# Fitting a minibinder to a YpeB-like protein

An arginine, long and positively charged, sits between a leucine and an alanine on a strand of the Peptidase YpeB-like protein from Enterovirga. That protein, possibly just one domain of it, is the target of our 81-residue minibinder. Every structure and outcome here comes from computation, not measurement.

Target: MWRALGIVLILLGGAEPSGAADPPEELAACLSSGDAEEAVASRRVIRPAAAIGAARDAVPNGDVLRASLCRDGGALVYRITTLRGDGRLARVTVDAPSGKVRSIH

Starting binder: GVSDEDIEELFRYFLAMRRGDDEALKELVRLLRKYPDPDEIEREADRARRRYPDYSEEFEKFREDIRSWKRNGVLMDFYLQ

Folding the sequences together gives this model.
């Protein structure tokens, strides 16, 4: 159906400049699913559920939408995106080995 | 079920989210929550993957995110057991 072709066209038609304010180091620095699973399994980092809990505690009434395991410098961090009740996103960075909240933006 | 239009929107928002679009992340989660049975979304994603073989890698990542959403209620780049 044209609606299936519409997926391709709509996605390509969304070629509006979406790269403005793109933080490239952040996107390029995140681990693949396999590498992230290995880091958790080897206990180099805390479990994702613990990091999500720390982020939820740091942003009261926050709704956690996404969690990624990424590098920041030489360190592993969880990047956790929460939705506040007012509709704004808050990004919580959690030191992945320790579970310490490093920043909230 | 999940309509063809909603699968199209889910995948479009997924691709935009991967490029760093925060509004797309919010819309993706909104649509995911519209369907209380995430198994239906996963089945429709498999059908869409076969229809668009040029996007096979992107659909595999999309399917992984749906599975993570199904198990955890959070989009993750990896599975939580």
């Amino acid at each position: 159906m044209w609606r299936a072709l519409g997926i391709v066209l709509i996605l390509l038609g969304g070629a509006e400049p979406s790269g403005a304010a793109d933080p490239p180091e952040e996107l390029a620095a995140c681990l693949s699913s396999g590498d992230a699973e290995e880091a958790v399994a080897s206990r180099r980092v805390i479990r994702p559920a613990a990091a999500i809990g720390a982020a939820r505690d740091a942003v009261p009434n926050g709704d956690v939408l996404r969690a990624s395991l990424c590098r920041d410098g030489g360190a592993l961090v969880y990047r956790i995106t929460t939705l506040r009740g007012d509709g704004r996103l808050a990004r919580v960075t959690v030191d992945a080995p320790s579970g310490k909240v490093r920043s909230i933006h | 079920g999940v309509s063809d239009e909603d699968i199209e929107e889910l995948f479009r928002y997924f691709l935009a989210m991967r490029r760093g679009d925060d509004e797309a992340l919010k819309e993706l989660v909104r649509l995911l929550r519209k369907y209380p049975d995430p198994d239906e979304i996963e089945r429709e994603a498999d059908r869409a993957r076969r229809r668009y073989p040029d996007y096979s890698e992107e659909f595999e990542k999309f399917r992984e995110d749906i599975r993570s959403w199904k198990r955890n209620g959070v989009l993750m780049d990896f599975y939580l057991q």

The arginine is target Arg66. Each step mutates the reference, meaning the best binder so far.

## 1. Helix 1 and position 78

Problem: How is binding affected by p.Phe11Tyr, p.Arg12Gln, p.Arg18Ile and p.Phe78His?

Solution: Very negatively, the prediction says. The binder shifts, position 12 loses target Leu11, Ile18 only grazes target Leu27, and position 11 stays unengaged. In the binder's tail loop, Phe78 lies against target Ser33, Ala36, Glu37 and Pro48, whereas the smaller, more polar histidine keeps only Ser33. Lost packing is a plausible cause.

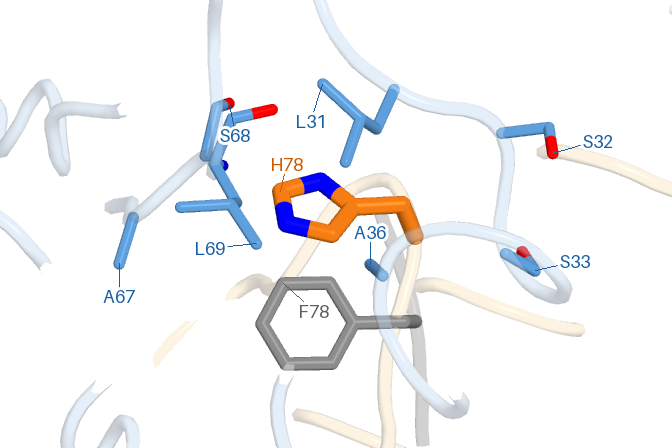
p.Phe78His near target Ser33 and Ala36, with the old side chain gray, the new one orange and target residues blue. Dashes in these pictures mark polar contacts in a single prediction; only those that persist from model to model count as bonds in the text.

## 2. Positions 8, 75 and 76

Problem: Do p.Glu8Gln, p.Leu75Tyr and p.Met76Val make a better or a worse binder?

Solution: A much worse one, as modelled. On helix 1, position 8 trades target Arg3, Ile7 and a hydrogen bond to Ala4 for Ile10. In the tail, Tyr75 preserves the backbone hydrogen bonds to target Leu65 and Ala67, while Val76 no longer brushes target Pro48 and Ile52. Binder Met17 also leaves target Arg66. No single culprit emerges.

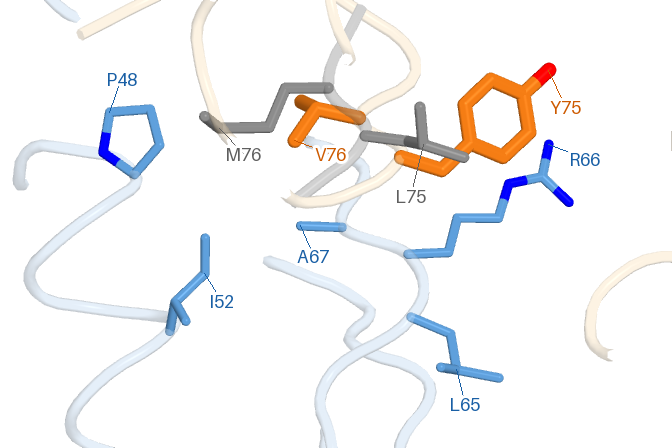
p.Leu75Tyr and p.Met76Val beside target Pro48, Ile52 and Leu65 to Ala67.

## 3. Positions 11, 17 and 61

Problem: Would the p.Phe11His, p.Met17Ile, p.Lys61Gln variant bind better or worse than the reference?

Solution: Worse, by prediction. Positions 11 and 61 (helix 4) make no lasting contact either way. On helix 1, flexible Met17 rests against target Arg66, which branched isoleucine hardly reaches in the shifted pose. That may be the cost.

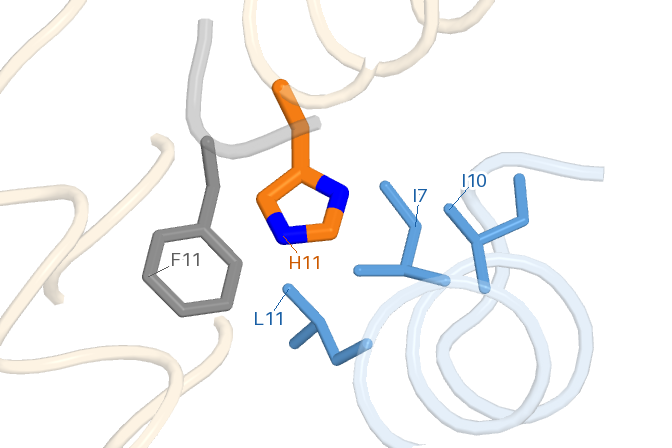
p.Phe11His with target Ile7, Ile10 and Leu11.

## 4. Positions 11, 25, 55 and 73

Problem: Were the binder to carry p.Phe11Ile, p.Leu25Ile, p.Tyr55Leu and p.Gly73Leu, how would it fare?

Solution: Likely far worse than the reference, with no reliable pose to inspect. Leu25 on helix 2 normally nestles against target Leu65, Arg66 and Thr81, while loop residues Tyr55 and Gly73 only skim the target. Altered branching at 25 or lost glycine flexibility could each be responsible.

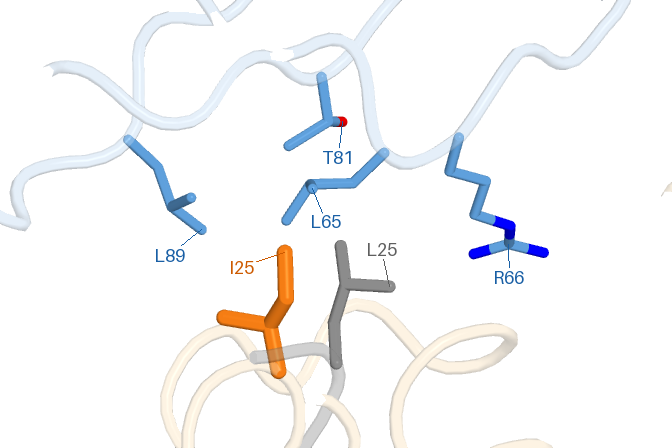
p.Leu25Ile, laid onto the earlier pose, with target Leu65, Arg66, Thr81 and Leu89.

## 5. Position 74

Problem: How does binding respond to p.Val74Glu?

Solution: Very badly, in the model, which finds no convincing pose. The tail's Val74 sits against target Ile52, Val64 and Arg66. Despite the nearby arginine, this largely hydrophobic spot appears to reject a charge.

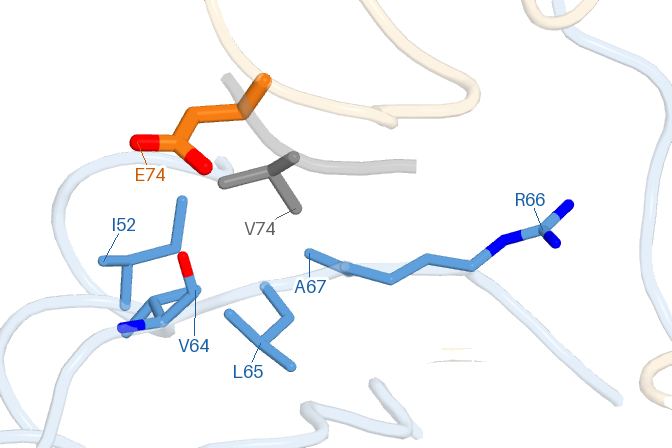
p.Val74Glu among target Ile52, Val64 and Arg66.

## 6. Position 51

Problem: Could you assess whether p.Arg51Tyr makes a better or a worse binder?

Solution: Neither; predicted binding stays comparable. The pose moves, but neither side chain at this helix 3 position holds onto the target.

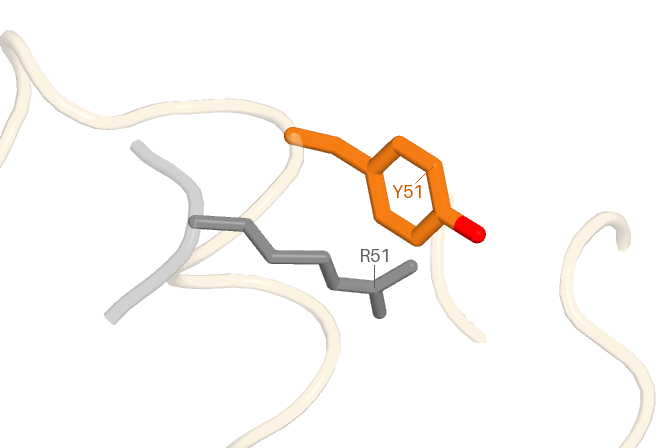
p.Arg51Tyr, with the old binder laid onto the new pose and no target residue close enough to draw.

## 7. Position 79

Problem: Would the p.Tyr79Glu variant bind better or worse?

Solution: About the same, as computed. The tail's Tyr79 merely brushes target Glu37, and the replacement makes a backbone hydrogen bond to it. Binder Asp77 loses its hydrogen bond to target Ser68, so the changes may cancel.

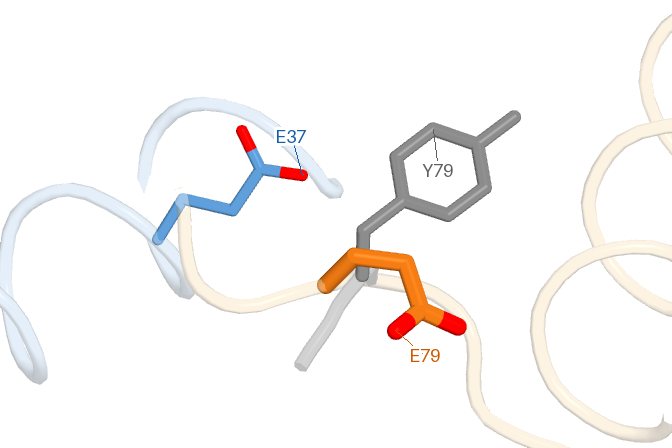
p.Tyr79Glu next to target Glu37.

## 8. Helices 1 and 2

Problem: With p.Phe11Gln, p.Leu15Phe, p.Lys26Phe and p.Arg33Gln, how would the binder fare?

Solution: Likely far worse, and no dependable pose emerges. In the reference, Leu15 touches target Leu11, Lys26 lies on target Leu83 and Leu89, and Arg33 forms a salt bridge with target Asp63. Neutral glutamine cannot keep that bridge, and the new rings may crowd their sites.

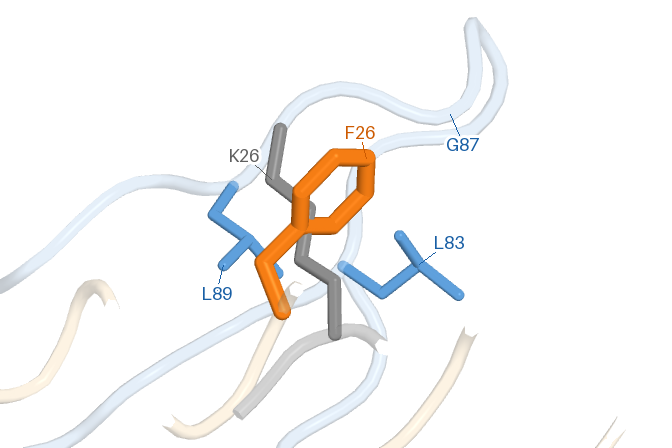
p.Lys26Phe with target Leu83, Gly87 and Leu89.

## 9. Position 11

Problem: How is binding affected by p.Phe11Val?

Solution: It isn't, really, according to the prediction. Neither residue steadily touches the target. This suggests the ring is dispensable, though it does not clear the other substitutions tried here.

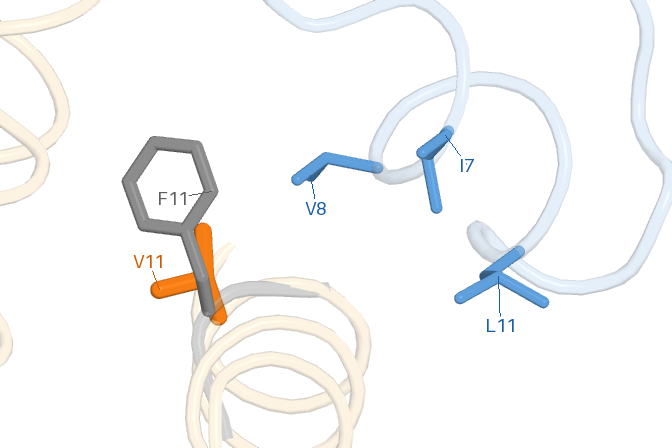
p.Phe11Val with target Ile7, Val8 and Leu11.

## 10. Positions 4, 17 and 52

Problem: Do p.Asp4Glu, p.Met17Leu and p.Tyr52Trp make a better or a worse binder?

Solution: A worse one, as modelled. Position 4 stays out of contact, and loop position 52 loses its faint touch on target Leu5. Leu17, like isoleucine earlier, scarcely reaches target Arg66. The pose also shifts, and binder Val74 loses target Ile52, so blame is hard to assign.

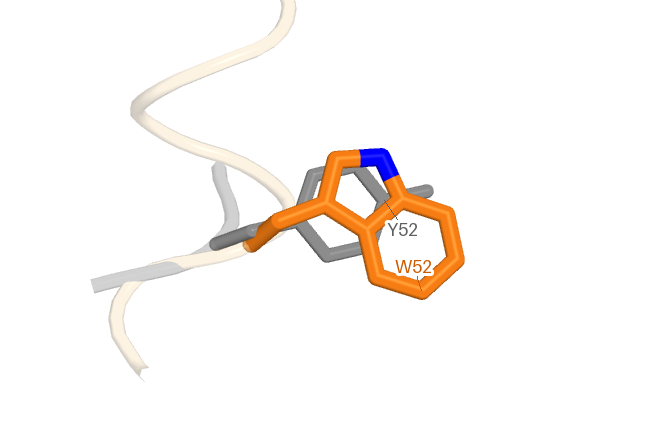
p.Tyr52Trp, with the old binder laid onto the new pose and no target residue near enough to show.

## 11. Helix 2 and position 75

Problem: Would the p.Lys26Arg, p.Val29Ile, p.Arg33Leu, p.Leu75Trp variant bind better or worse?

Solution: Far worse, by prediction, with no trustworthy pose. Leucine cannot form the salt bridge to target Asp63. Larger side chains may also crowd the target at Leu83 (from 26), Leu65 (from 29) and Arg66 (from 75).

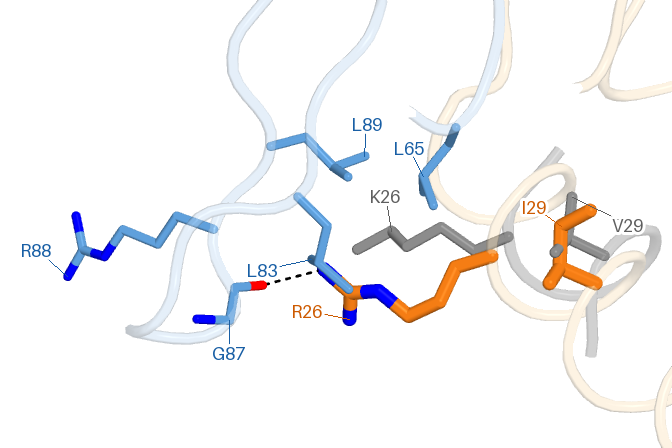
p.Lys26Arg and p.Val29Ile facing target Leu65, Leu83 and Leu89.

## 12. Position 75

Problem: Were the binder to carry p.Leu75Val, how would it fare?

Solution: Likely worse than the reference. Valine keeps both the backbone bonds and the contact with target Arg66. Binder Asp77 loses its bond to target Ser68, but that happens harmlessly in step 7, so the contacts leave this result unexplained.

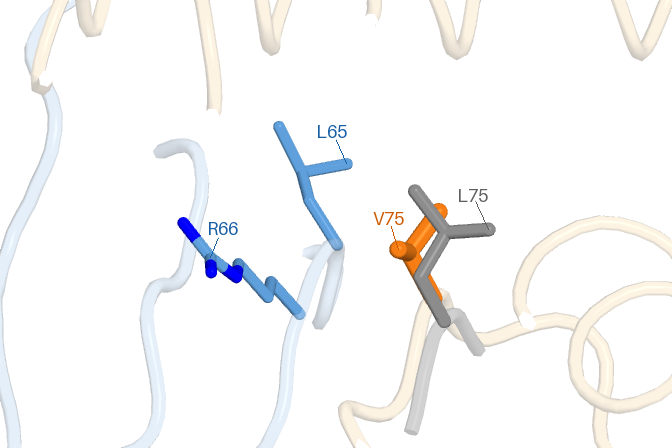
p.Leu75Val beside target Leu65 and Arg66.

## 13. Positions 8, 61, 75 and 77

Problem: How is binding affected by p.Glu8Met, p.Lys61Leu, p.Leu75Phe and p.Asp77His?

Solution: Negatively, the model says. Met8 drops the contacts glutamate made, position 61 stays unengaged, and Phe75 keeps the backbone pairing. His77 still touches target Ser68 but forfeits aspartate's hydrogen bond there and its salt bridge to target Arg66. Binder Met17 and Val74 also leave that arginine as the pose shifts, which probably contributes.

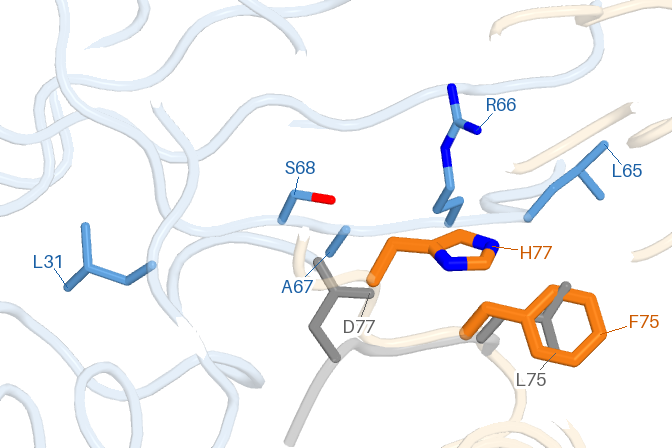
p.Asp77His and p.Leu75Phe along target Leu65 to Ser68.

## 14. Position 72

Problem: Could you assess whether p.Asn72Tyr makes a better or a worse binder?

Solution: A better one, as predicted, and it becomes the reference. Asn72 on helix 4 has no lasting contact, whereas tyrosine reaches target Pro48, Ala49 and Ile52 in a shifted pose. Covering this hydrophobic patch with a broad ring probably explains the gain.

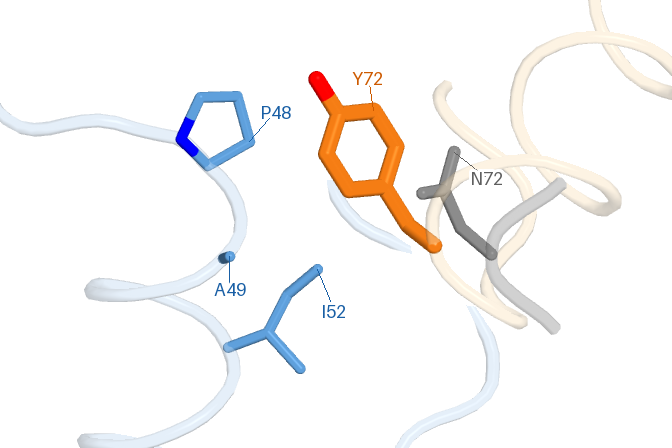
p.Asn72Tyr against target Pro48, Ala49 and Ile52.

## 15. Position 78

Problem: Would the p.Phe78Tyr variant bind better or worse?

Solution: Neither; the computed result is about the same, so the reference stands. The ring keeps target Ser33 and Ala36 and swaps Pro48 and Leu69 for Ser32, apparently an even trade.

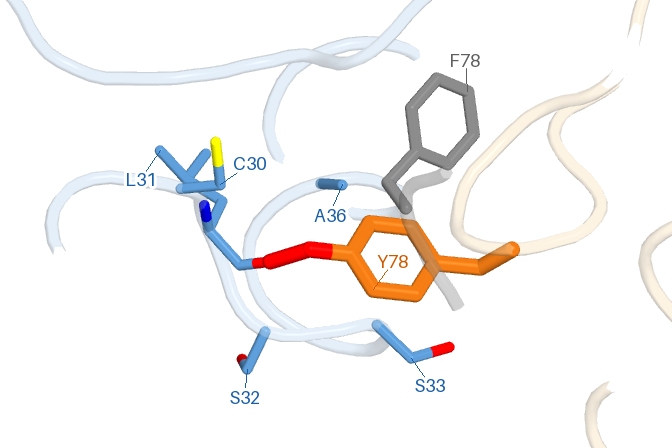
p.Phe78Tyr near target Ser32, Ser33 and Ala36, with the old binder laid onto the new pose.

## 16. Positions 34, 78 and 79

Problem: With p.Lys34Gln, p.Phe78Tyr and p.Tyr79Ser, how would the binder fare?

Solution: Likely better than the reference, and all three carry forward. Tyr79 only grazes target Ser33, but small, polar Ser79 hydrogen-bonds to the backbone of target Cys30 and Ser32 and pairs its own backbone with Leu31. Since p.Phe78Tyr alone is neutral and position 34 on helix 2 makes no contact, serine is the likeliest contributor, though it is never tested alone.

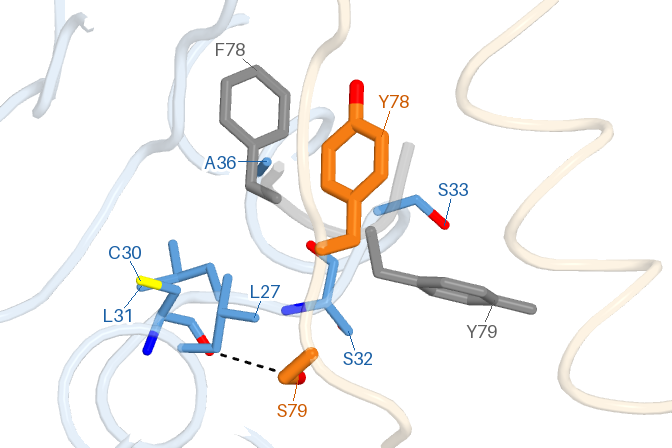
p.Phe78Tyr and p.Tyr79Ser along target Cys30 to Ser33, with the old binder laid onto the new pose.

## 17. Positions 7, 26, 61 and 65

Problem: How is binding affected by p.Ile7Leu, p.Lys26Ile, p.Lys61Leu and p.Asp65Ala?

Solution: Positively, by prediction, and all four are kept. Leu7 on helix 1 gains a contact with target Trp2. Ile26 gives up lysine's hydrogen bond to the backbone of target Gly87 but still rests on Leu83 and Leu89, which may prefer an uncharged neighbor. Positions 61 and 65 on helix 4 make no steady contact. The credit cannot be divided among them.

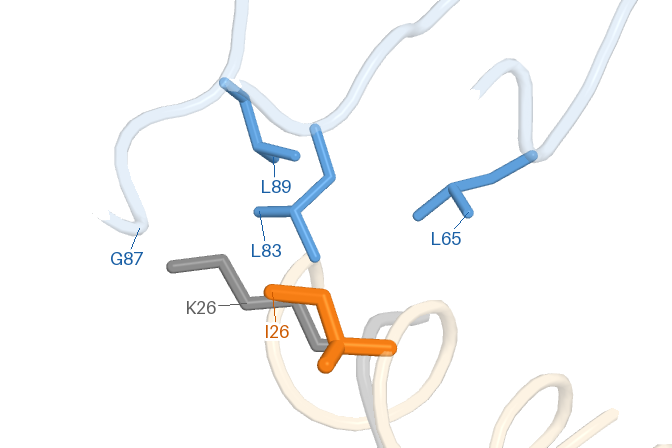
p.Lys26Ile with target Leu83, Gly87 and Leu89.

## What this target wants

The best design combines steps 14, 16 and 17. Its interface is confidently modelled, and it is predicted to bind far better than the start.

Final binder: GVSDEDLEELFRYFLAMRRGDDEALIELVRLLRQYPDPDEIEREADRARRRYPDYSEEFELFREAIRSWKRYGVLMDYSLQ

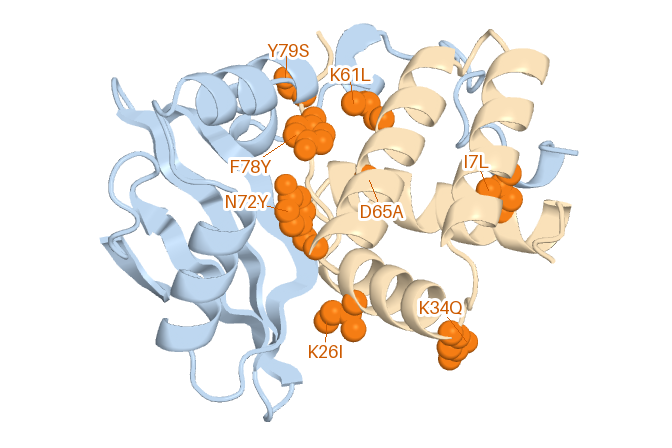
The final complex, with the target pale blue, the binder pale orange and side chains that differ from the start as orange spheres.

The predictions favor a tail that pairs with the target's backbone through Leu75 and Asp77, with that aspartate's charge meeting target Arg66. They favor hydrophobic Val74, a ring at 72 over target Pro48, Ala49 and Ile52, phenylalanine or tyrosine at 78, and probably serine at 79.

On the helices, the favored design keeps Met17 against target Arg66 and sets aliphatic residues at 25, 26 and 29 on the target's strands. Binder Asp22 and Arg33 flank them with salt bridges to target Arg91 and Asp63, and binder Leu7 meets target Trp2. These helix preferences are less certain, since none is tested alone.

The clearest things to avoid are glutamate at 74 and valine at 75. Replacing Met17, Arg33 or Asp77 is also predicted to go poorly, though always in company with other mutations.